# Mutations in a minibinder against a DUF192 domain-containing protein

The target is a DUF192 domain-containing protein from Pseudomonadota.

Target sequence: MLRILAAAALTLLAPPCSRGDAGAAEGAGTAKRVTLTIAGPKGSHEFRVEVAATADAQERGLMFRTDIPKDGGMLFAPYPPDGGPPKPAILWMKNTPSPLDILFIRPDHTIARIAENTVPFSETPIPSGEAVAAVLEINGGRANELGIDEGGKVTWESGPGESKAG

Starting binder sequence: MDKLLEHFPEIVQAAKEALKERARERGEEVPPDEVFLRHKASVLSDTQMKLWIYNSLSGKTSAVIVDVDTGEVRIEGD

Here is the predicted structure of the unmutated complex.
Amino acid sequence: MLRILAAAALTLLAPPCSRGDAGAAEGAGTAKRVTLTIAGPKGSHEFRVEVAATADAQERGLMFRTDIPKDGGMLFAPYPPDGGPPKPAILWMKNTPSPLDILFIRPDHTIARIAENTVPFSETPIPSGEAVAAVLEINGGRANELGIDEGGKVTWESGPGESKAG
Amino acid sequence: MDKLLEHFPEIVQAAKEALKERARERGEEVPPDEVFLRHKASVLSDTQMKLWIYNSLSGKTSAVIVDVDTGEVRIEGD
């Protein structure tokens, strides 16, 4: 029983910001979106993704979003969310009903690994295989469709945001 | 790493149980298992994992460190 969607009609009550009104709290931190570009052999591919900069946002991920635009997604940056140095990551699809492509991004902004078209609800852990500094989640199958592969460069708008505050 | 991957489901469950016990110790309502969603973890060593456990009712994430050799479970920040 999902409490939050019985109130999905609640969007009728206060839809102040982007879906879910994550930024509905005026004057509080709002969900940020950035243009993210992935270089590949067929040229560069643009995505417009939300940035999950906090542990809460990263763990919530895309599970509360009903529709992901074709070239949308979510960037977990910084990873780890506690501000420590890059570490190997393990992700798990146990609570995720939709297939995703998970791109593990090195500190030098190259793709370390792509877990393509992950299996919904799977309990199999998905390791990055090496220390990473960000994780990108996009629609399952999209990386293959665009020819995005390991080693590709990933760039995005890095504002002078709060992520630098030590 | 191999030990962490081999026991990953048990590690996740141990982290959830630690959070439930903390709630009991604080006199708080104990969240049911289905409230803890989307588990991401950082590997700290061959035997230690730091798990980020999201509570979907509170909207808060707890960091829990599990050592598979000693069996210790520690909630970070407590």

All structures and binding outcomes here are computed predictions, not measurements.

## R38->V

Should the binder's R38->V mutant bind the target worse than the starting design?

Yes, it is predicted to bind far worse. The binder's loop residue R38 touches target E59, hydrogen-bonds to N95 and T96, and forms a salt bridge with E137. The mutant cannot be placed reliably on the target, so its contacts are unknown. The short, branched valine may suit this loop poorly, and its side chain offers no polar bonds. The starting design remains the running best.

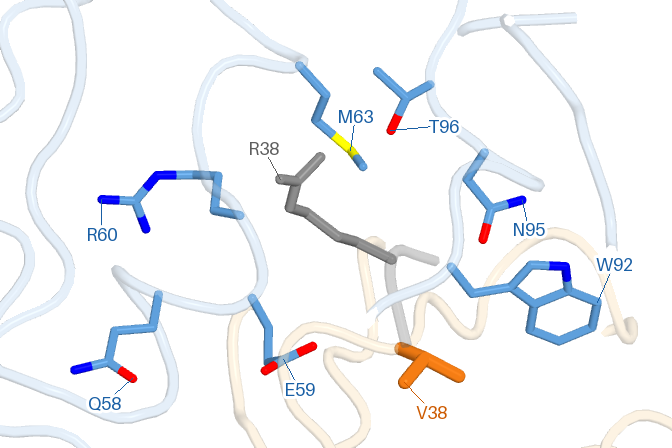
R38->V is laid onto the starting pose near target E59, N95 and T96, with the old side chain gray, the new one orange and target residues blue. Only one of the repeated predictions is pictured each time, with dashes for its possible hydrogen bonds; the text follows the consensus of the predictions, so the two can differ.

## K40->I

Would the K40->I mutant outcompete the running best for the target?

Yes, the prediction is that it would. In the binder's first strand, K40 bonds with target Q58 and E59 but also lies against nonpolar F76, Y79 and L91. Isoleucine gives up the Q58 hydrogen bond and E59 salt bridge, keeps the nonpolar neighbors and adds target A89, while binder H39 gains contact with target L91. This pocket probably prefers a hydrocarbon to a charge. K40->I is carried forward.

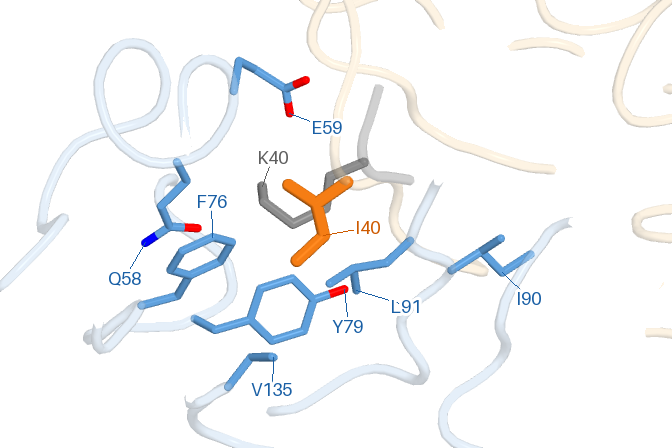
K40->I is shown with target Q58, E59, F76, Y79 and L91.

## H39->R and I40->F

Is it correct to say that the mutant with H39->R and I40->F outperforms the running best?

No, it is predicted to underperform badly. Arginine at loop position 39 forms a salt bridge with target E137 and reaches M63, but loses histidine's contacts with F76 and L91. Phenylalanine at 40 leaves target F76 and A89 and reaches P81, and the backbone bond from binder A41 to target Y79 disappears. The larger side chains may fit the pocket poorly, though neither can be blamed alone.

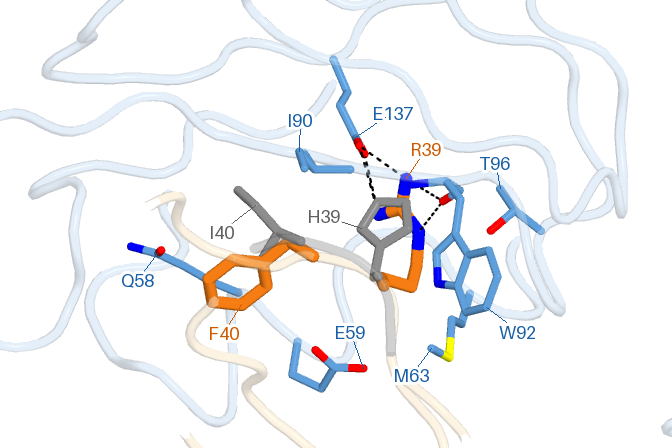
H39->R and I40->F are shown with target Q58, E59, M63, W92 and E137.

## R38->N and W52->Y

Should combining R38->N with W52->Y weaken binding relative to the running best?

No, predicted binding is far better. In the running best, R38 merely rests against target W92; asparagine keeps that contact and adds a backbone hydrogen bond to it. In the binder's second strand, tyrosine covers target A55, E59, P81 and D82 as tryptophan does, and adds a hydrogen bond to D82. Either new bond could help, but their effects are not separated. Both mutations join K40->I in the running best.

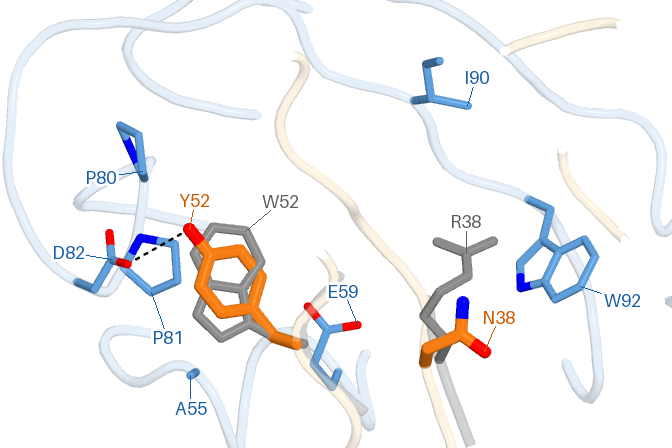
R38->N and W52->Y are shown with target A55, E59, P81, D82 and W92.

## T61->S

Would the T61->S mutant beat the running best to the target?

Plausibly not; they are modelled as evenly matched. In the binder's third strand, T61 touches target A55 and hydrogen-bonds to D56. Serine loses the A55 contact but still bonds to D56, suggesting that threonine's methyl group adds little. T61 stays.

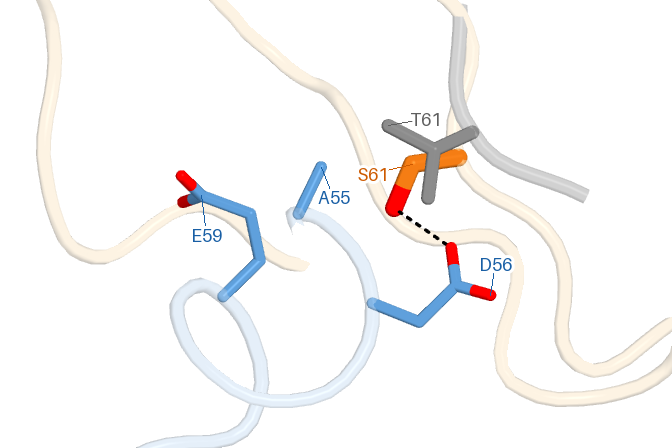
T61->S is shown with target A55, D56 and E59.

## Y52->H

Is it fair to say that the Y52->H mutant outperforms the running best?

No, predicted performance is on par. Histidine still meets target A55, E59 and P81 but no longer touches or bonds to D82. Tyrosine's hydrogen bond there therefore looks dispensable, although Y52 is kept.

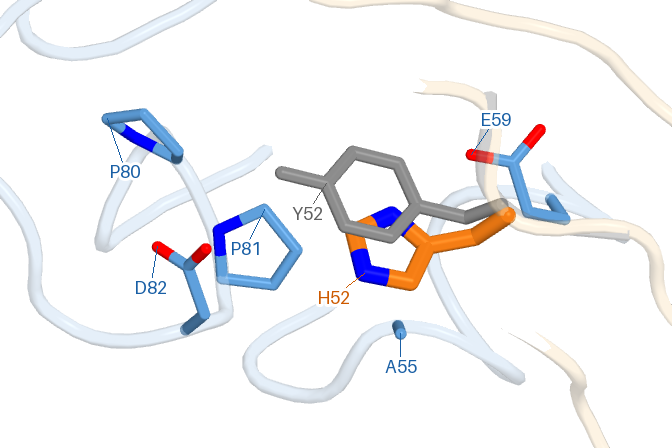
Y52->H is shown with target A55, E59, P81 and D82.

## I40->Y and S42->L

Should the mutant with I40->Y and S42->L bind worse than the running best?

Yes, it is expected to bind worse. Both mutations lie in the first strand. Tyrosine hydrogen-bonds to target Q58 and reaches P81 but loses A89, while leucine trades serine's hydrogen bond to target Y79 for nonpolar contact with Y79 and P80. The resemblance to I40->F suggests that rings fit position 40 poorly, but this pair alone cannot establish that.

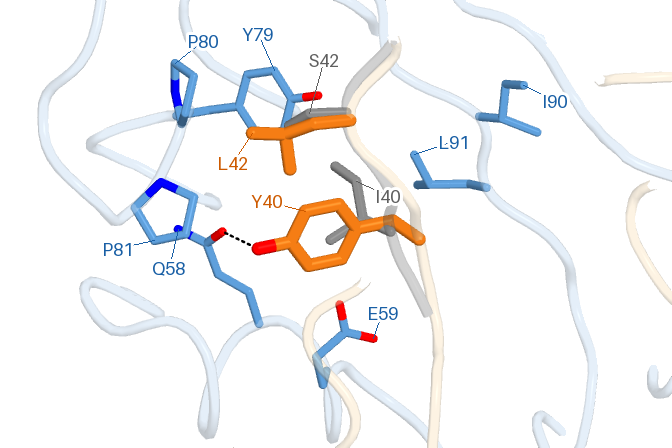
I40->Y and S42->L are shown with target Q58, Y79, P80, P81 and L91.

## P32->S

Would the P32->S mutant outcompete the running best?

Probably not; the predictions are about level. Neither proline nor serine makes lasting contact with the target from this binder loop position, which may explain the indifference. P32 stays.

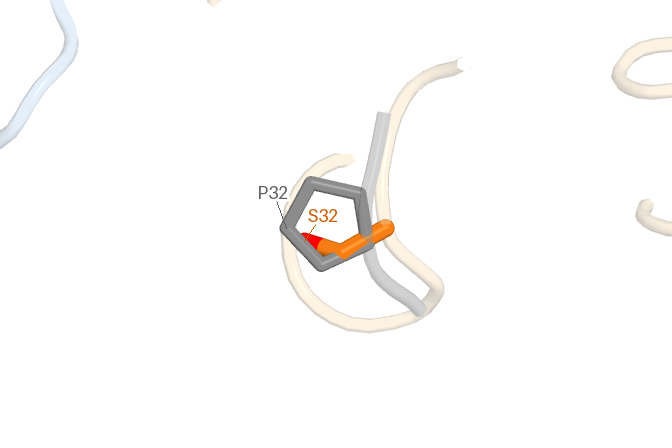
P32->S is shown with no target residue near enough to draw.

## V12->L

Is it correct to say that V12->L improves on the running best?

No, the mutant is predicted to underperform. In the binder's first helix, valine and leucine both lean against target W92, so the contacts do not explain the loss. The longer leucine may be harder to accommodate.

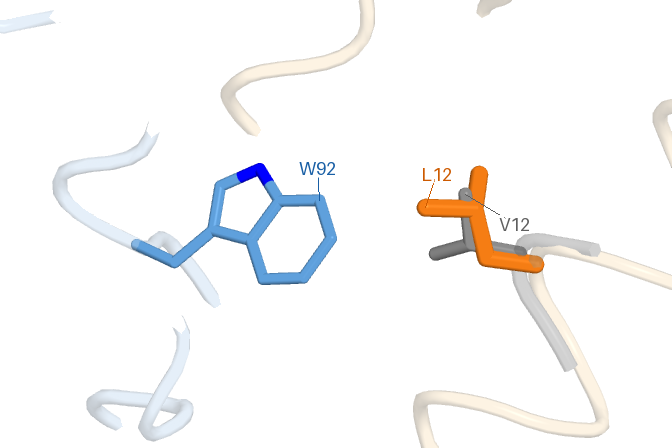
V12->L is shown with target W92.

## L37->M

Should the L37->M mutant bind less well than the running best?

No, computed binding is about the same. Binder loop residue L37 touches target M63, and methionine extends that contact to R60 and F64. Covering more surface brings no evident gain here, so L37 stays.

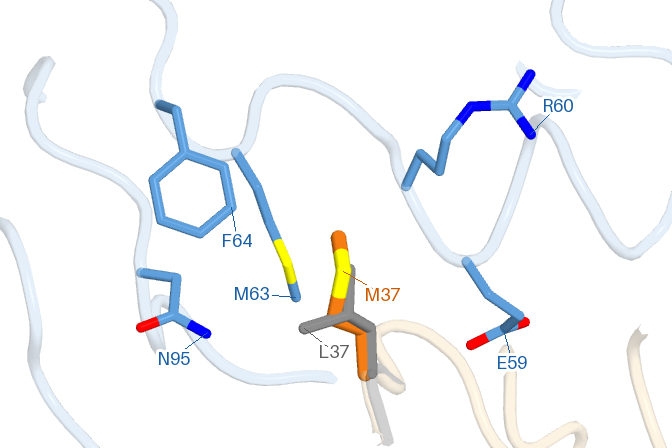
L37->M is shown with target R60, M63 and F64.

## V12->L and V43->T

Would a mutant carrying V12->L and V43->T outcompete the running best?

No, it is predicted to lose by a wide margin. Leucine at 12 again touches target W92. In the first strand, threonine keeps V43's backbone bond to target P88 and its contact with I90, but no longer nestles against P88. Because V12->L alone costs less, V43->T probably adds to the damage, perhaps by placing a hydroxyl on a nonpolar patch.

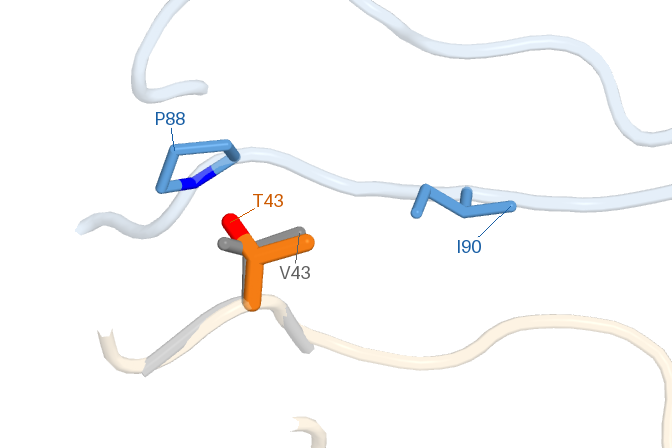
V43->T is shown with target P88 and I90.

## V12->A and V43->I

Is it accurate to say that the mutant with V12->A and V43->I outperforms the running best?

No, the two are predicted to be on par. Alanine still reaches target W92, and isoleucine preserves the backbone bond to target P88 and the nonpolar contacts with P88 and I90. Both mutations may be tolerated, or one may offset the other. Neither is kept.

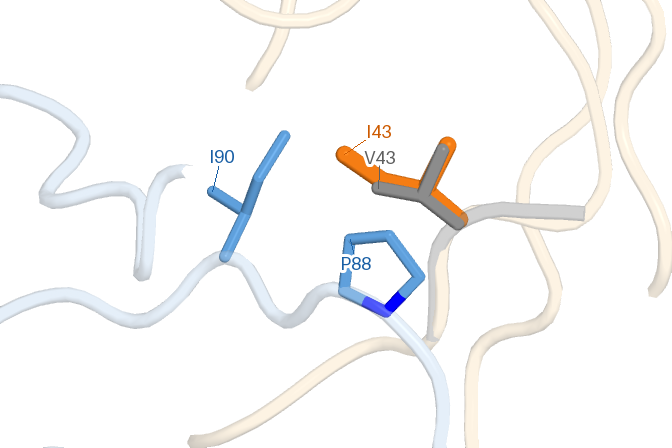
V43->I is shown with target P88 and I90.

## L44->P

Should the L44->P mutant bind worse than the running best?

Yes, its modelled binding is weaker. L44, in the first strand, lies against target K87, which proline only grazes. Binder S42 also switches to a backbone hydrogen bond with target Y79. Proline restricts the backbone and lacks an amide hydrogen, so it may distort the strand as well.

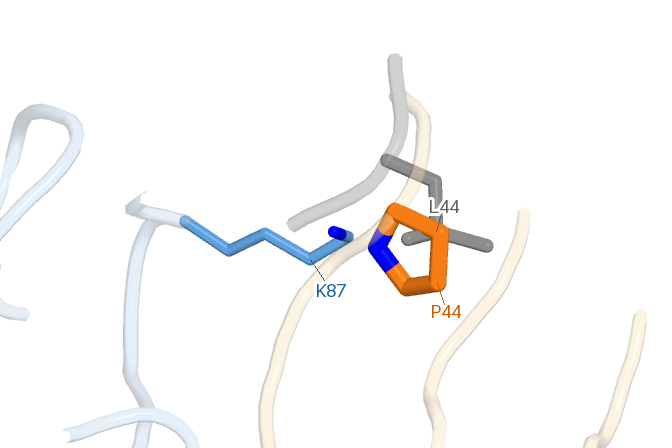
L44->P is shown with target K87.

## L37->R

Would the L37->R mutant win the target from the running best?

Plausibly not; they look evenly matched in the predictions. Arginine keeps the contact with target M63 and adds N95. This loop position seems exposed enough to accept a charge, but L37 is retained.

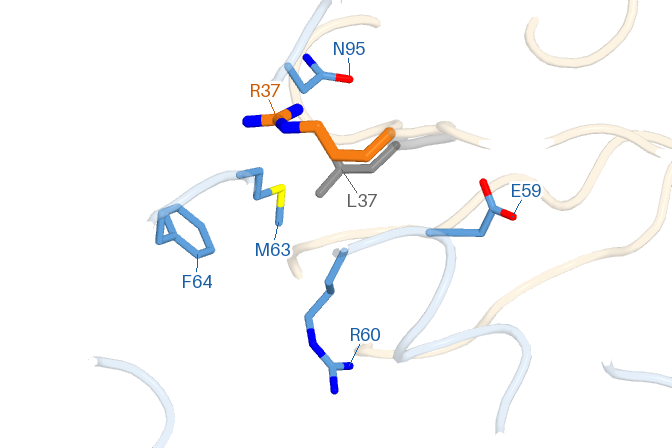
L37->R is shown with target M63, N95 and their neighbors.

## Y52->F and G59->N

Is it correct to say that Y52->F with G59->N outperforms the running best?

No, expected performance is similar. Phenylalanine touches the same target residues as tyrosine without hydrogen-bonding to D82, again suggesting that this bond matters little. At position 59 in the third strand, glycine and asparagine both just brush target D56. Neither mutation is carried forward.

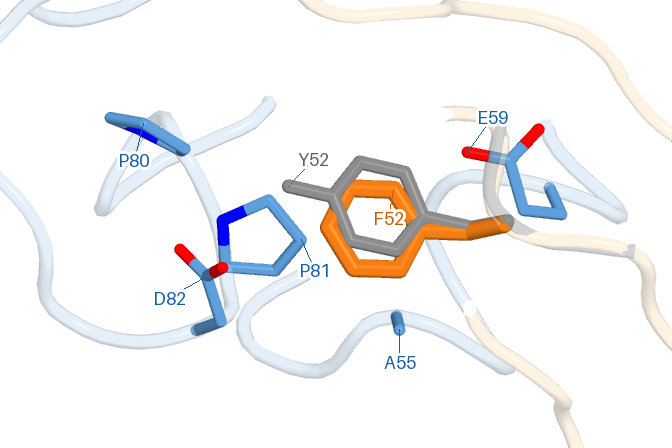
Y52->F is shown with target A55, E59, P81 and D82.

## Y52->E

Should Y52->E leave the binder weaker than the running best?

No, predicted binding is about the same. Glutamate touches target A55 and E59 but loses P81 and D82. An acid near acidic residues might seem costly, but new hydrogen bonds from binder N38 to target E59 and from binder S42's backbone to target Y79 may compensate. Y52 stays.

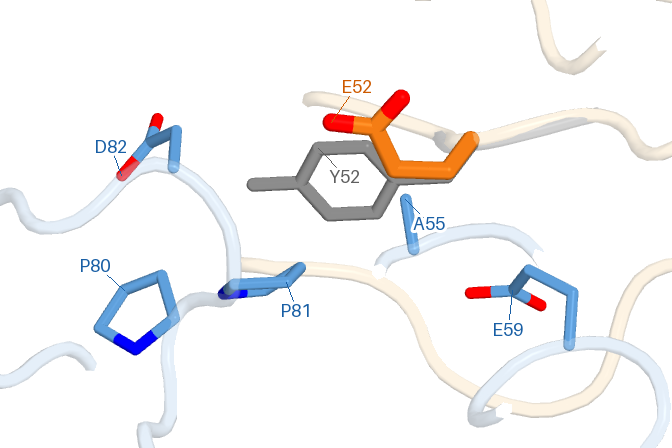
Y52->E is shown with target A55, E59, P81 and D82.

## S42->L

Would S42->L on its own outcompete the running best?

Probably not; the computed result is roughly a tie, and S42 stays. Leucine exchanges serine's hydrogen bond to target Y79 and contact with K87 for nonpolar contact with Y79 and P80. Since this exchange appears neutral, I40->Y is the likely cause of the earlier loss when the two are paired.

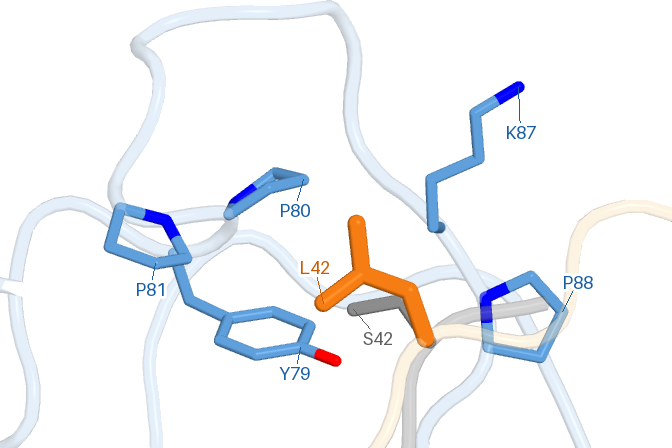
S42->L is shown with target Y79, P80 and K87.

## F8->M and V43->W

Is it fair to say that the mutant with F8->M and V43->W outperforms the running best?

No, it is predicted to fall far behind. From the first helix, F8 spans target I90, W92 and P125, whereas methionine reaches only P125. Tryptophan retains V43's contacts with target P88 and I90, but binder M1 loses touch with I90. The missing ring at 8, crowding at 43, or both could be responsible.

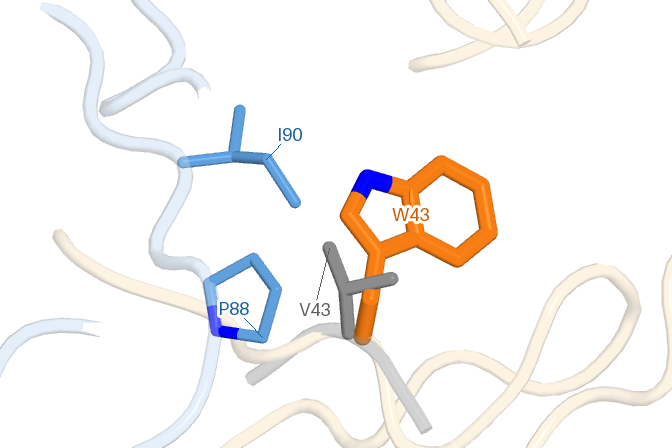
V43->W is shown with target P88 and I90.

## The resulting design

The overall best carries R38->N, K40->I and W52->Y. It is predicted to bind far better than the starting design, with a confidently modelled interface.

Final binder sequence: MDKLLEHFPEIVQAAKEALKERARERGEEVPPDEVFLNHIASVLSDTQMKLYIYNSLSGKTSAVIVDVDTGEVRIEGD

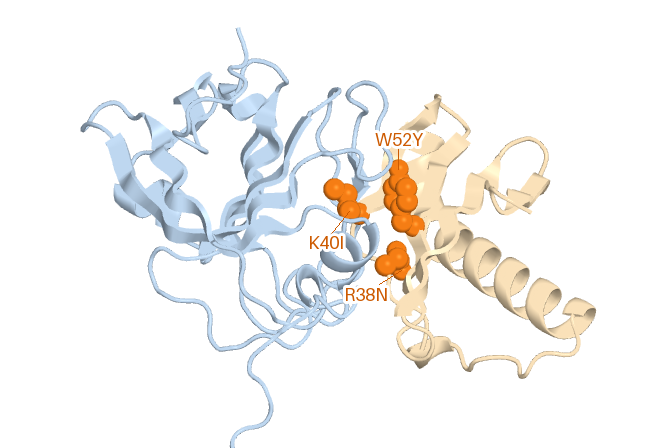
The final complex is shown with the target pale blue, the binder pale orange and the mutated side chains as orange spheres.

## What this target wants from a binder

The predictions favor an interface built around binder residues 39 to 43, with H39, A41 and V43 pairing backbone to backbone with target W92, I90 and P88. Position 40 does best with isoleucine, a branched nonpolar side chain lying among target Y79, A89 and L91. Histidine is worth keeping at 39, although its replacement is tested only in a pair. Position 43 appears to suit a modest aliphatic side chain, while aromatic F8 and small V12 together cover target I90, W92 and P125.

N38 and Y52 are favored as a pair. The tolerance of position 52 hints that the gain comes from asparagine at 38 or from removing tryptophan, more than from tyrosine's hydroxyl. Binder positions 32, 37, 42 and 61 also accept the substitutions tried.

The predictions argue against valine at 38, lysine or probably an aromatic ring at 40, leucine at 12 and proline at 44. Less directly, they disfavor arginine at 39, a polar or very bulky residue at 43, and loss of the ring at 8. Overall, they favor an undistorted first strand with closely fitting nonpolar side chains over extra contacts at the edge of the interface.